Fitting a nanobody to an anti-sigma factor antagonist

How can one binder cover a greasy patch while also satisfying the charged and polar groups around it? This site on an anti-sigma factor antagonist from Chloroflexota posed that problem, with methionine, isoleucine and leucine exposed on a helix among arginines and glutamates. All structures and binding outcomes described here were computed, not measured.

Target sequence: MEIKTRSAGDVTIFELAGRFDNYSTPAIAEQLDRLVQVASPKIIVDLSGVTFVDSTGLATLVQGMKRSRQQSGDLLLCGLQRSVFMIFELTRLDKAFYIFVDEAHALQHFTA

Starting nanobody: QVQLQESGGGLVQAGGSLRLSCAASAAISNFDFVGWYRQAPGKERAAAAAAFLNGTTIAADSVKGRFTISRDNAKNTVYLQMNSLKPEDTAVYYCAAELPSRPGYDYWGQGTQVTVSS

In silico complex, binder last:
């Protein structure tokens, strides 16, 4: 899985591509662990290039979201393909996250 | 141009079984993903079950253990075996798919009606 990291002001954007599974999770988990150490982390995970997420990938995102909210921040998702969004629907995680069509809409959530 | 066609719907008594088919046009040898949605009268469309390229299958809690997805690669067809049907399974069932040649693009069928009488 490829990870591209960008900044938009105080917001960190992770652009992911490929498969988000137990083999690829350590790299993003390490970066998330560093970000949730700060006050009010503002994180966007862009999943537009992701074709599959397993239980390890889901757990990593949930932990990042929960830790971010504990620090008065958030972890938002955007760009979910049908295959990935259905995984969230079937596991009921679509109701746990704020999910947006793209990065621009997710950014507006942090700046509104 | 790829088309998905559902078939196998109909009227069945509670406790019965149906097998739905989702056939792709002949231009495609494999699905990247096939999912089944259903929409009951007066309700929003809901995810029911999915099969993925890696062989993983996931089902909603309401159908777990009763619905099984299987695949026939020779026919480019995915099946939804529905057992122990209940009246609340009454819905229009849709298949949706993503293909490796067009990532991020959804293909949808027109739907097949399943009616479960008590």
């Amino acid at each position: 899985m490829e990870i591209k990291t960008r900044s938009a002001g105080d917001v960190t954007i992770f652009e992911l591509a490929g498969r988000f599974d137990n083999y690829s999770t350590p790299a993003i988990a390490e970066q998330l662990d560093r970000l949730v150490q700060v006050a009010s982390p503002k994180i966007i995970v862009d999943l537009s290039g992701v074709t599959f997420v397993d239980s390890t990938g889901l757990a990593t995102l949930v932990q990042g979201m929960k830790r971010s909210r504990q620090q008065s921040g958030d972890l938002l998702l955007c760009g979910l393909q049908r295959s990935v969004f259905m995984i969230f629907e079937l596991t009921r995680l679509d109701k746990a996250f704020y999910i947006f069509v793209d990065e621009a809409h997710a950014l507006q959530h942090f700046t509104a | 141009q790829v088309q998905l066609q559902e078939s196998g719907g109909g009227l069945v008594q509670a406790g019965g079984s149906l097998r739905l088919s989702c056939a792709a046009s002949a231009a495609i040898s494999n699905f990247d993903f096939v999912g089944w949605y259903r929409q009951a009268p007066g309700k929003e469309r809901a995810a029911a079950a999915a099969a993925f390229l890696n062989g993983t299958t996931i089902a909603a809690d309401s159908v777990k253990g009763r619905f099984t997805i299987s695949r026939d690669n020779a026919k480019n067809t995915v099946y939804l075996q529905m057992n122990s049907l209940k009246p609340e399974d009454t819905a229009v069932y849709y298949c949706a798919a993503e293909l490796p040649s067009r990532p991020g693009y959804d293909y949808w069928g027109q739907g097949t009606q399943v009616t479960v009488s008590s």

Numbering runs sequentially along each chain, not by an antibody scheme. Each candidate was made from the baseline, the best design so far, and edited residues always belong to the binder.

The first candidate carried F52Y in CDR2, the second binding loop. The starting design could not be placed reliably on the target, so the old phenylalanine's contacts were unknown. With this edit, predicted affinity rose, giving a new baseline. Y52 lay against target F52, S83 and I87 and hydrogen-bonded to the S83 backbone. The added hydroxyl probably anchored the ring.

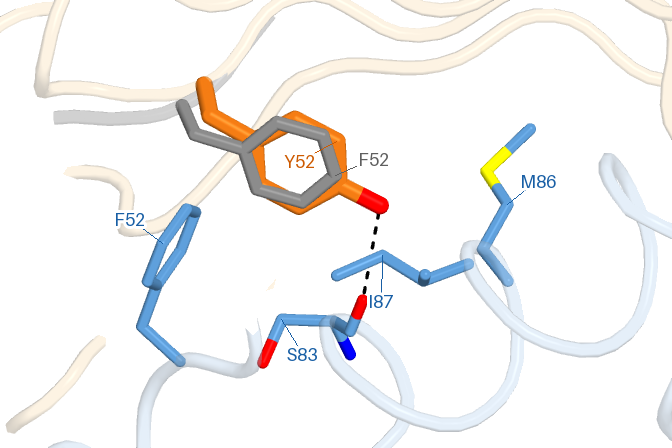
F52Y beside target F52, S83, M86 and I87, with the old side chain gray, the new one orange and target residues blue. Dashes in these pictures mark polar contacts in a single prediction; the text goes by what most predictions agree on, which may be fewer bonds.

Next came D32E and F33M in CDR1. D32 had no stable partner, while F33 rested on target R82, S83 and M86. The pair merited a look, as it improved predicted binding, and both edits stayed. M33 kept those neighbors, and E32 formed a salt bridge with target R19, plausibly through its longer reach.

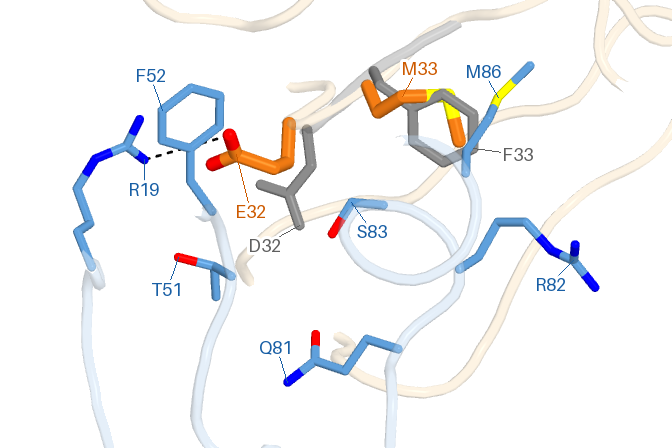
D32E and F33M near target R19, R82, S83 and M86.

Y52H and N54Y replaced the tyrosine bonded to target S83 and an asparagine that grazed target R19 and F52. The binder bearing them fell far short of the baseline in the predictions and was dropped. No reliable pose emerged. Histidine may have been too short to replace tyrosine, or Y54 too bulky.

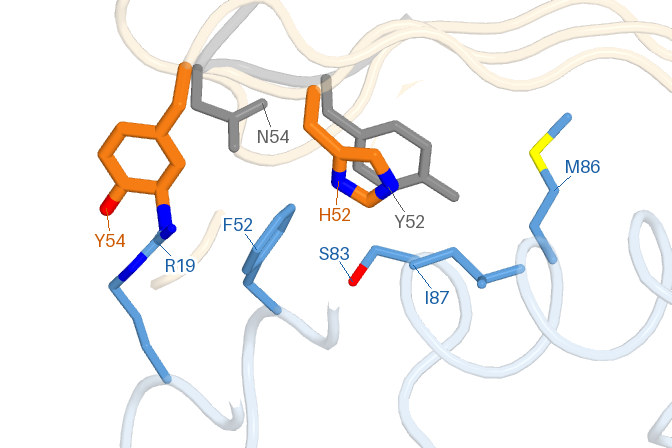
Y52H and N54Y near target R19, F52, S83 and I87.

M33F, Y52F and E98D changed three neighbors of target S83; E98 had hydrogen-bonded to that serine and to the target backbone at R82 and S83. Afterward, the binder was predicted to hold on more loosely, so the baseline stood. Binder F52 lost contact with target S83, and D98 kept only the S83 backbone bond among its hydrogen bonds. The thinner polar network was a likely cause.

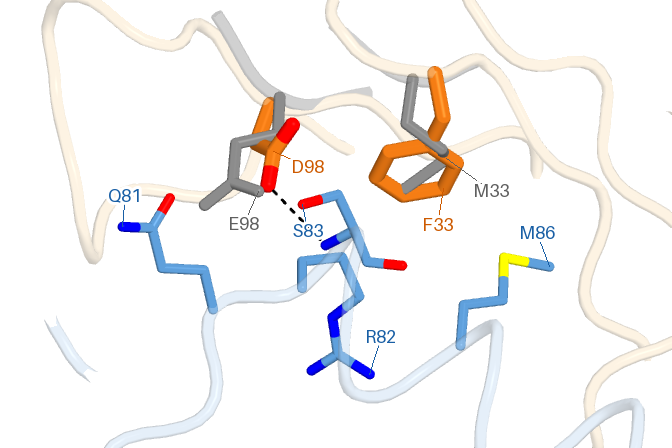
E98D and M33F beside target Q81, R82, S83 and M86.

Y52I, E98R and G104D altered two hydrogen-bonding partners of target S83 and a glycine that brushed target Q81. Computed affinity fell sharply, and the edits were discarded. The binder had no dependable placement, perhaps because neither isoleucine nor arginine could reproduce the old bonds.

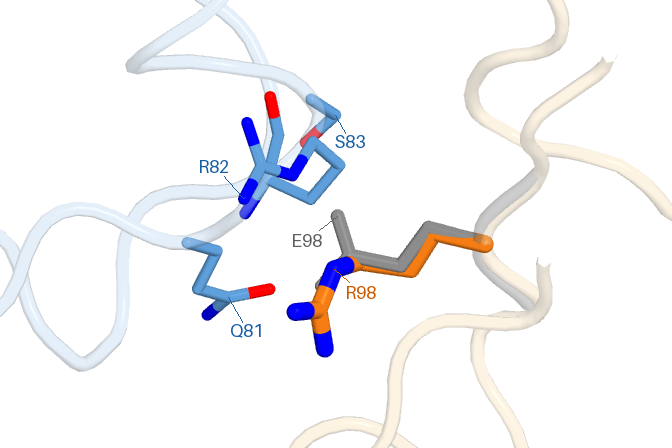
E98R, laid onto the earlier design's pose, near target Q81, R82 and S83.

L53I and I58L swapped isomers in CDR2. L53 had no lasting contact, and I58 sat against target I87 and L90. Through these edits predicted affinity rose, and both were kept. L58 covered the same pair, while I53 just reached target R19. The contacts did not clearly explain the gain.

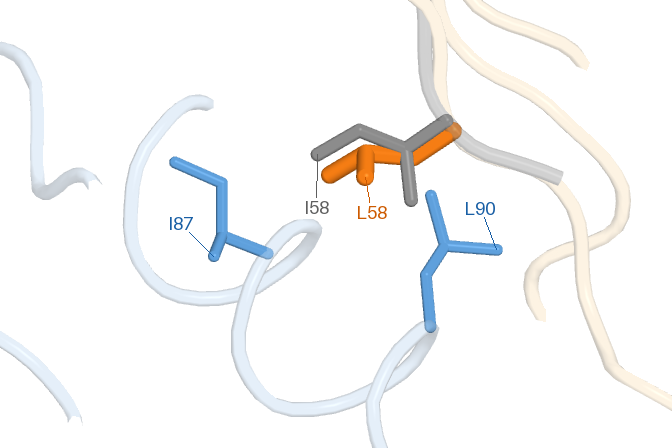
I58L beside target I87 and L90.

N54D and P100A changed the asparagine skimming target R19 and F52 and a CDR3 proline with no steady partner. The result was notable for leaving predicted binding about level, and neither edit was kept. D54 gained a salt bridge to target R19 as binder E32 lost its own, apparently an even trade.

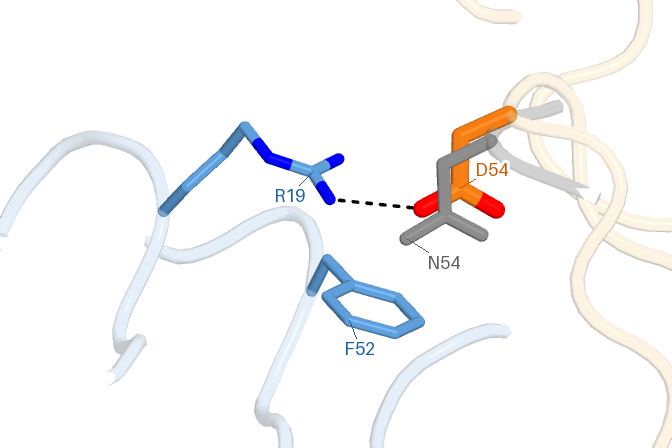
N54D near target R19 and F52.

L99R, Y105T and D106E all lay in CDR3, and of the old residues only D106 engaged the target, through a salt bridge to R82. Modelled binding improved over the baseline, and all three were adopted. E106 kept the bridge, R99 and T105 found no stable partners, and binder R102 now leaned on target G49. The loop may have settled differently.

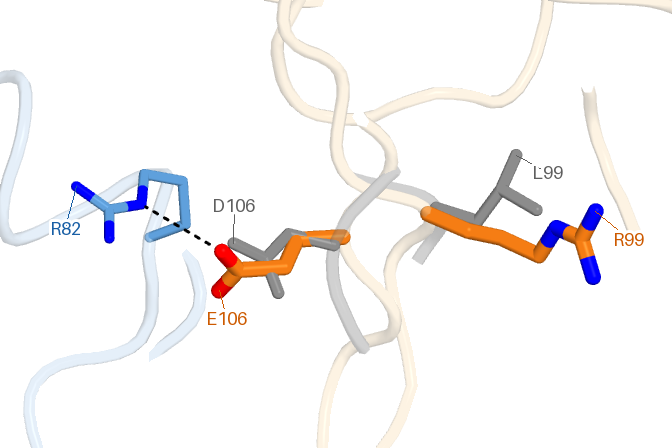
D106E and L99R, shown with target R82.

L58V, G104R and E106D changed the leucine on target I87 and L90, a glycine whose backbone now bonded to target Q81, and the glutamate paired with target R82. This binder badly underperformed the baseline in the predictions and was set aside. D106 kept the bridge and R104 reached target V50, T51 and Q81, but V58 lost target I87 and binder R102 left target G49. Those losses may have outweighed the gains.

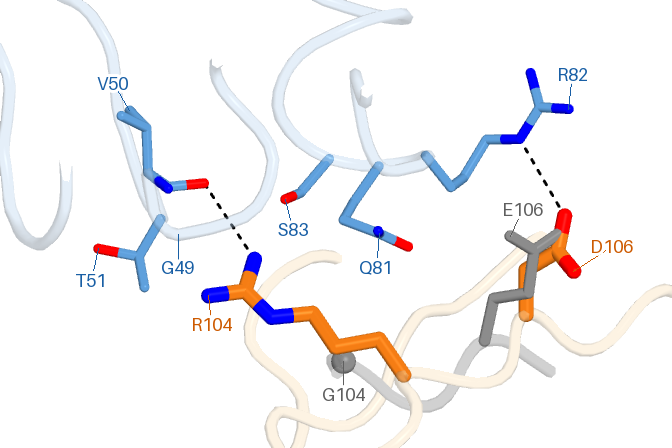
G104R and E106D near target V50, T51, Q81 and R82.

M33F and L58Y put rings in place of the methionine on target R82, S83 and M86 and the leucine on target I87 and L90. The expected grip became much looser, and the baseline stayed. Both rings kept those neighbors, and Y58 added target T91 and a bond to the target V53 backbone, while binder G104 lost its bond to target Q81. Extra bulk possibly shifted the fit.

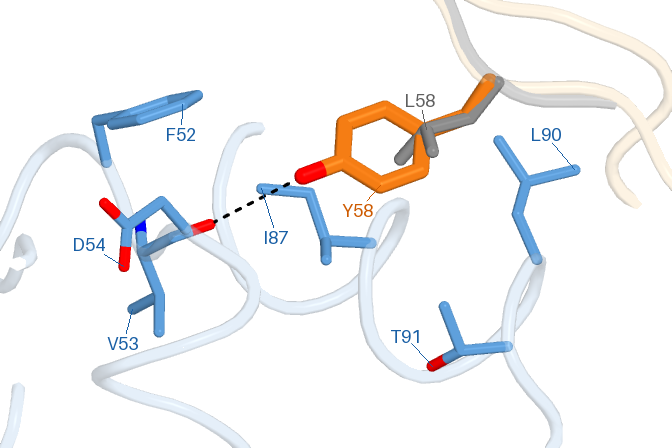
L58Y near target V53, I87, L90 and T91.

A50S, L58H and P103S replaced residues touching, respectively, target M86, target I87 and L90, and, faintly, target Q81. Predicted affinity dropped steeply, so none was retained. Their neighbors were unchanged, though other CDR3 contacts rearranged. Burying polar serine and histidine against greasy side chains was probably costly.

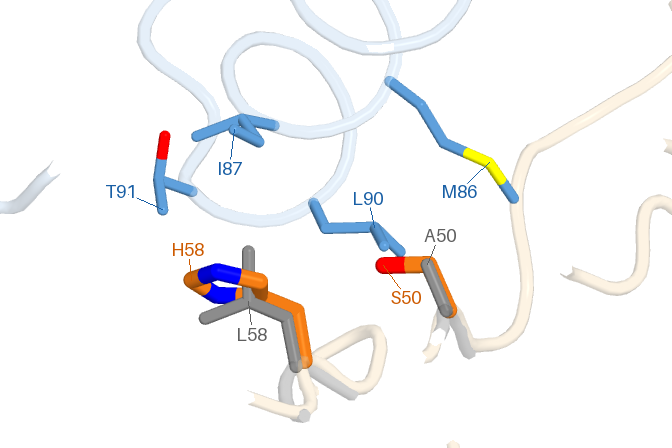
L58H and A50S beside target M86, I87 and L90.

N54K, E98N and S101G followed. N54 had grazed target R19 and F52, E98 had bonded to target R82 and S83, and S101 had brushed target Q81. The set deserved attention for improving predicted binding, and it became the baseline. N98 preserved the glutamate's hydrogen bonds and added one to target Q81, which also bonded to the backbone of binder G101 in place of G104. This network may have offset the repulsion from K54 lying against target R19.

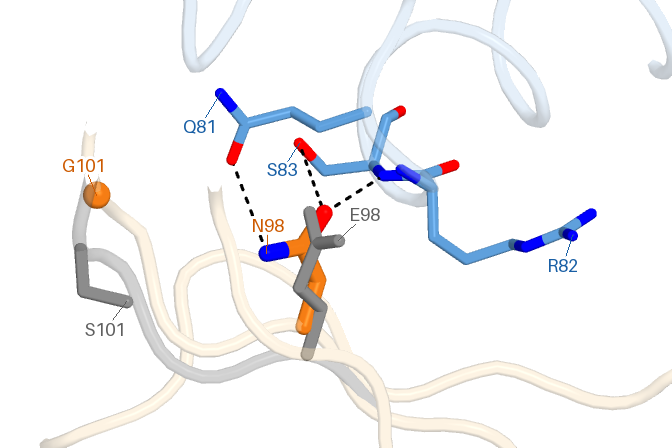
E98N and S101G beside target Q81, R82 and S83.

A50T, Y52N and R102K changed the alanine on target M86, the tyrosine at target S83, and an arginine now salt-bridged to target E15. Modelled binding deteriorated greatly, and the baseline held. No trustworthy pose remained. Losing the tyrosine was a plausible cause, though not an isolated one.

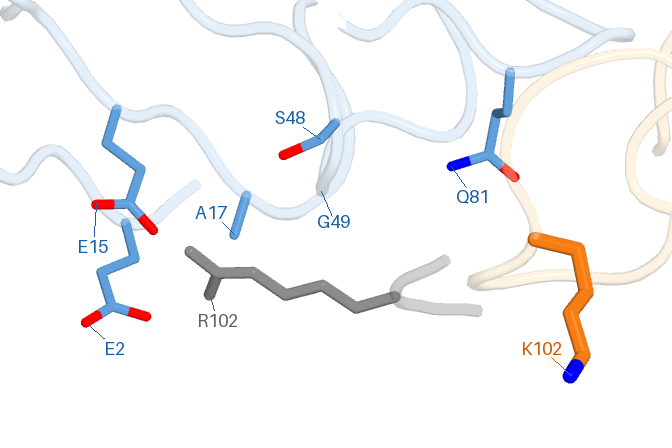
R102K, laid onto the earlier design's pose, near target E15 and G49.

R99Y and E106Y replaced an arginine lightly touching target Q81 and the glutamate bridging to target R82. The resulting binder was predicted to trail the baseline by a wide margin and was dropped. Y99 had no lasting contact, Y106 met target R82 without a salt bridge, and binder N98 lost its bond to target Q81. The missing charge pair likely mattered.

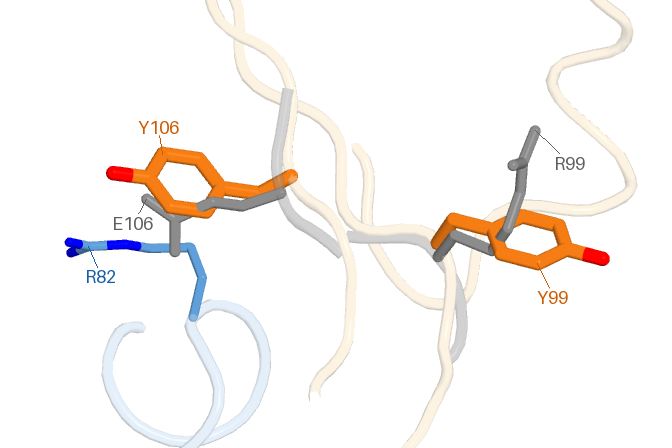
E106Y and R99Y, shown with target R82.

R99P alone changed that same arginine at the edge of target Q81. After this edit the predicted hold was looser, so arginine stayed. P99 had no stable partner, and neighboring N98 lost its bonds to target Q81 and the R82 backbone. Proline's rigid ring probably distorted the loop.

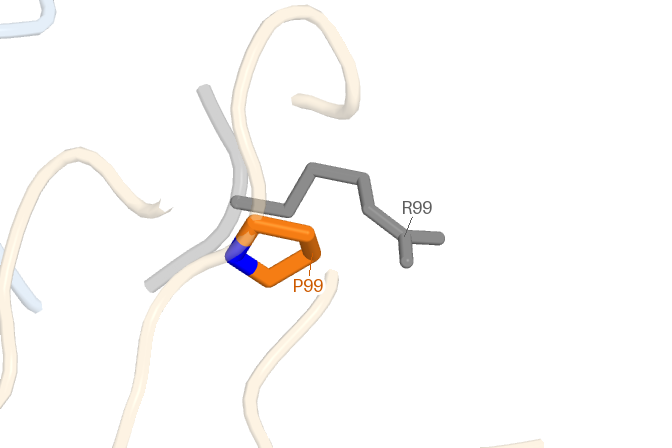
R99P, with no target residue close enough to be drawn.

G35M, R102V and G104L changed a glycine skimming target M86, the arginine that bridged to target E15 and rested on target G49, and a glycine brushing target Q81. Through these edits predicted affinity fell sharply, and all were discarded. The binder could no longer be placed reliably. Valine could not supply the salt bridge, and the larger side chains may have lacked room where the glycines had been.

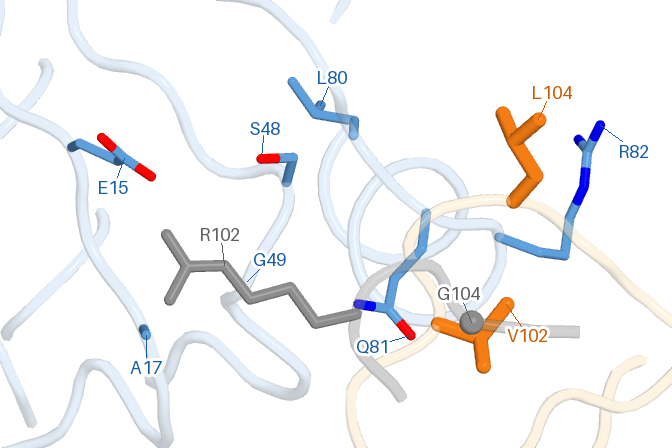
R102V and G104L, laid onto the earlier design's pose, near target E15, G49, Q81 and R82.

M33Y replaced the methionine lying across target R82, S83 and M86. This single edit was instructive because it greatly impaired predicted binding, and it was not kept. Y33 touched the same residues, but binder T56 lost contact with target F52 and binder N98 lost its bond to target Q81. A stiff ring seemingly fitted less well than a flexible chain.

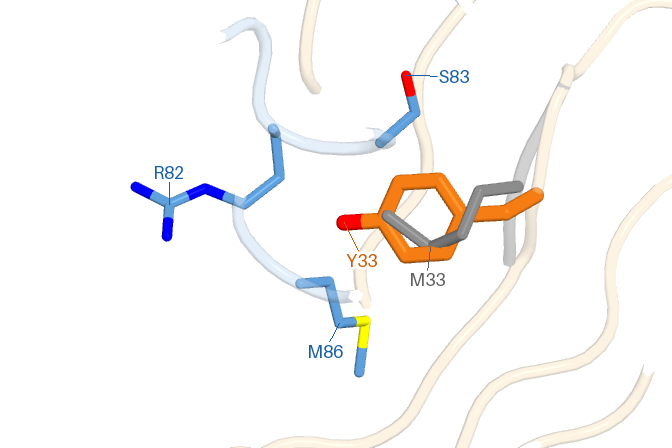
M33Y beside target R82, S83 and M86.

The best design overall was the twelfth candidate, which carried D32E, F33M, F52Y, L53I, N54K, I58L, E98N, L99R, S101G, Y105T and D106E. It was predicted to bind far better than the starting design, and its interface was modelled with confidence.

Final nanobody: QVQLQESGGGLVQAGGSLRLSCAASAAISNFEMVGWYRQAPGKERAAAAAAYIKGTTLAADSVKGRFTISRDNAKNTVYLQMNSLKPEDTAVYYCAANRPGRPGTEYWGQGTQVTVSS

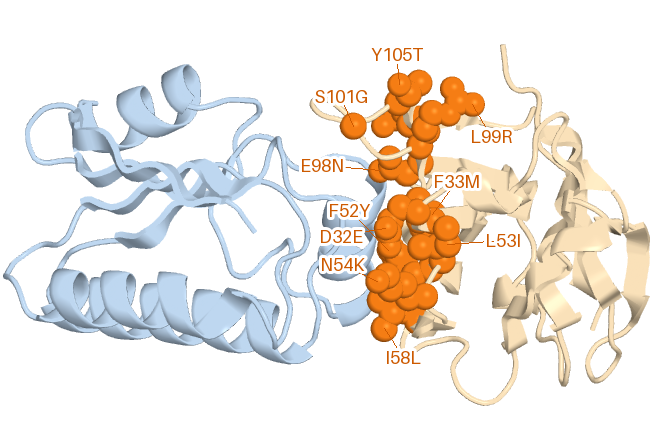
The final complex, with the target pale blue, the binder pale orange and side chains that differ from the start as orange spheres.

The predictions favored a binder built around the target helix from R82 to L90. At its polar end, they favored a tyrosine at binder position 52, for both packing and a bond to the target S83 backbone, and a hydrogen-bonding asparagine at 98 facing target Q81, R82 and S83. Along the greasy face, they favored a flexible methionine at 33 and a small alanine at 50 against target M86, with leucine at 58 across target I87 and L90. Around the rim, binder E32, R102 and E106 paired with the opposite charges of target R19, E15 and R82, while the framework contributed Y37 at target R82 and E89, and D61 at target R92.

The clearest things to avoid, each tested alone, were tyrosine at binder position 33 and proline at 99. Grouped edits gave less certain warnings against replacing Y52 or R102, making 50 or 58 polar, shrinking or enlarging 58, removing the negative charge at 106, and adding side chains at glycines 35 and 104.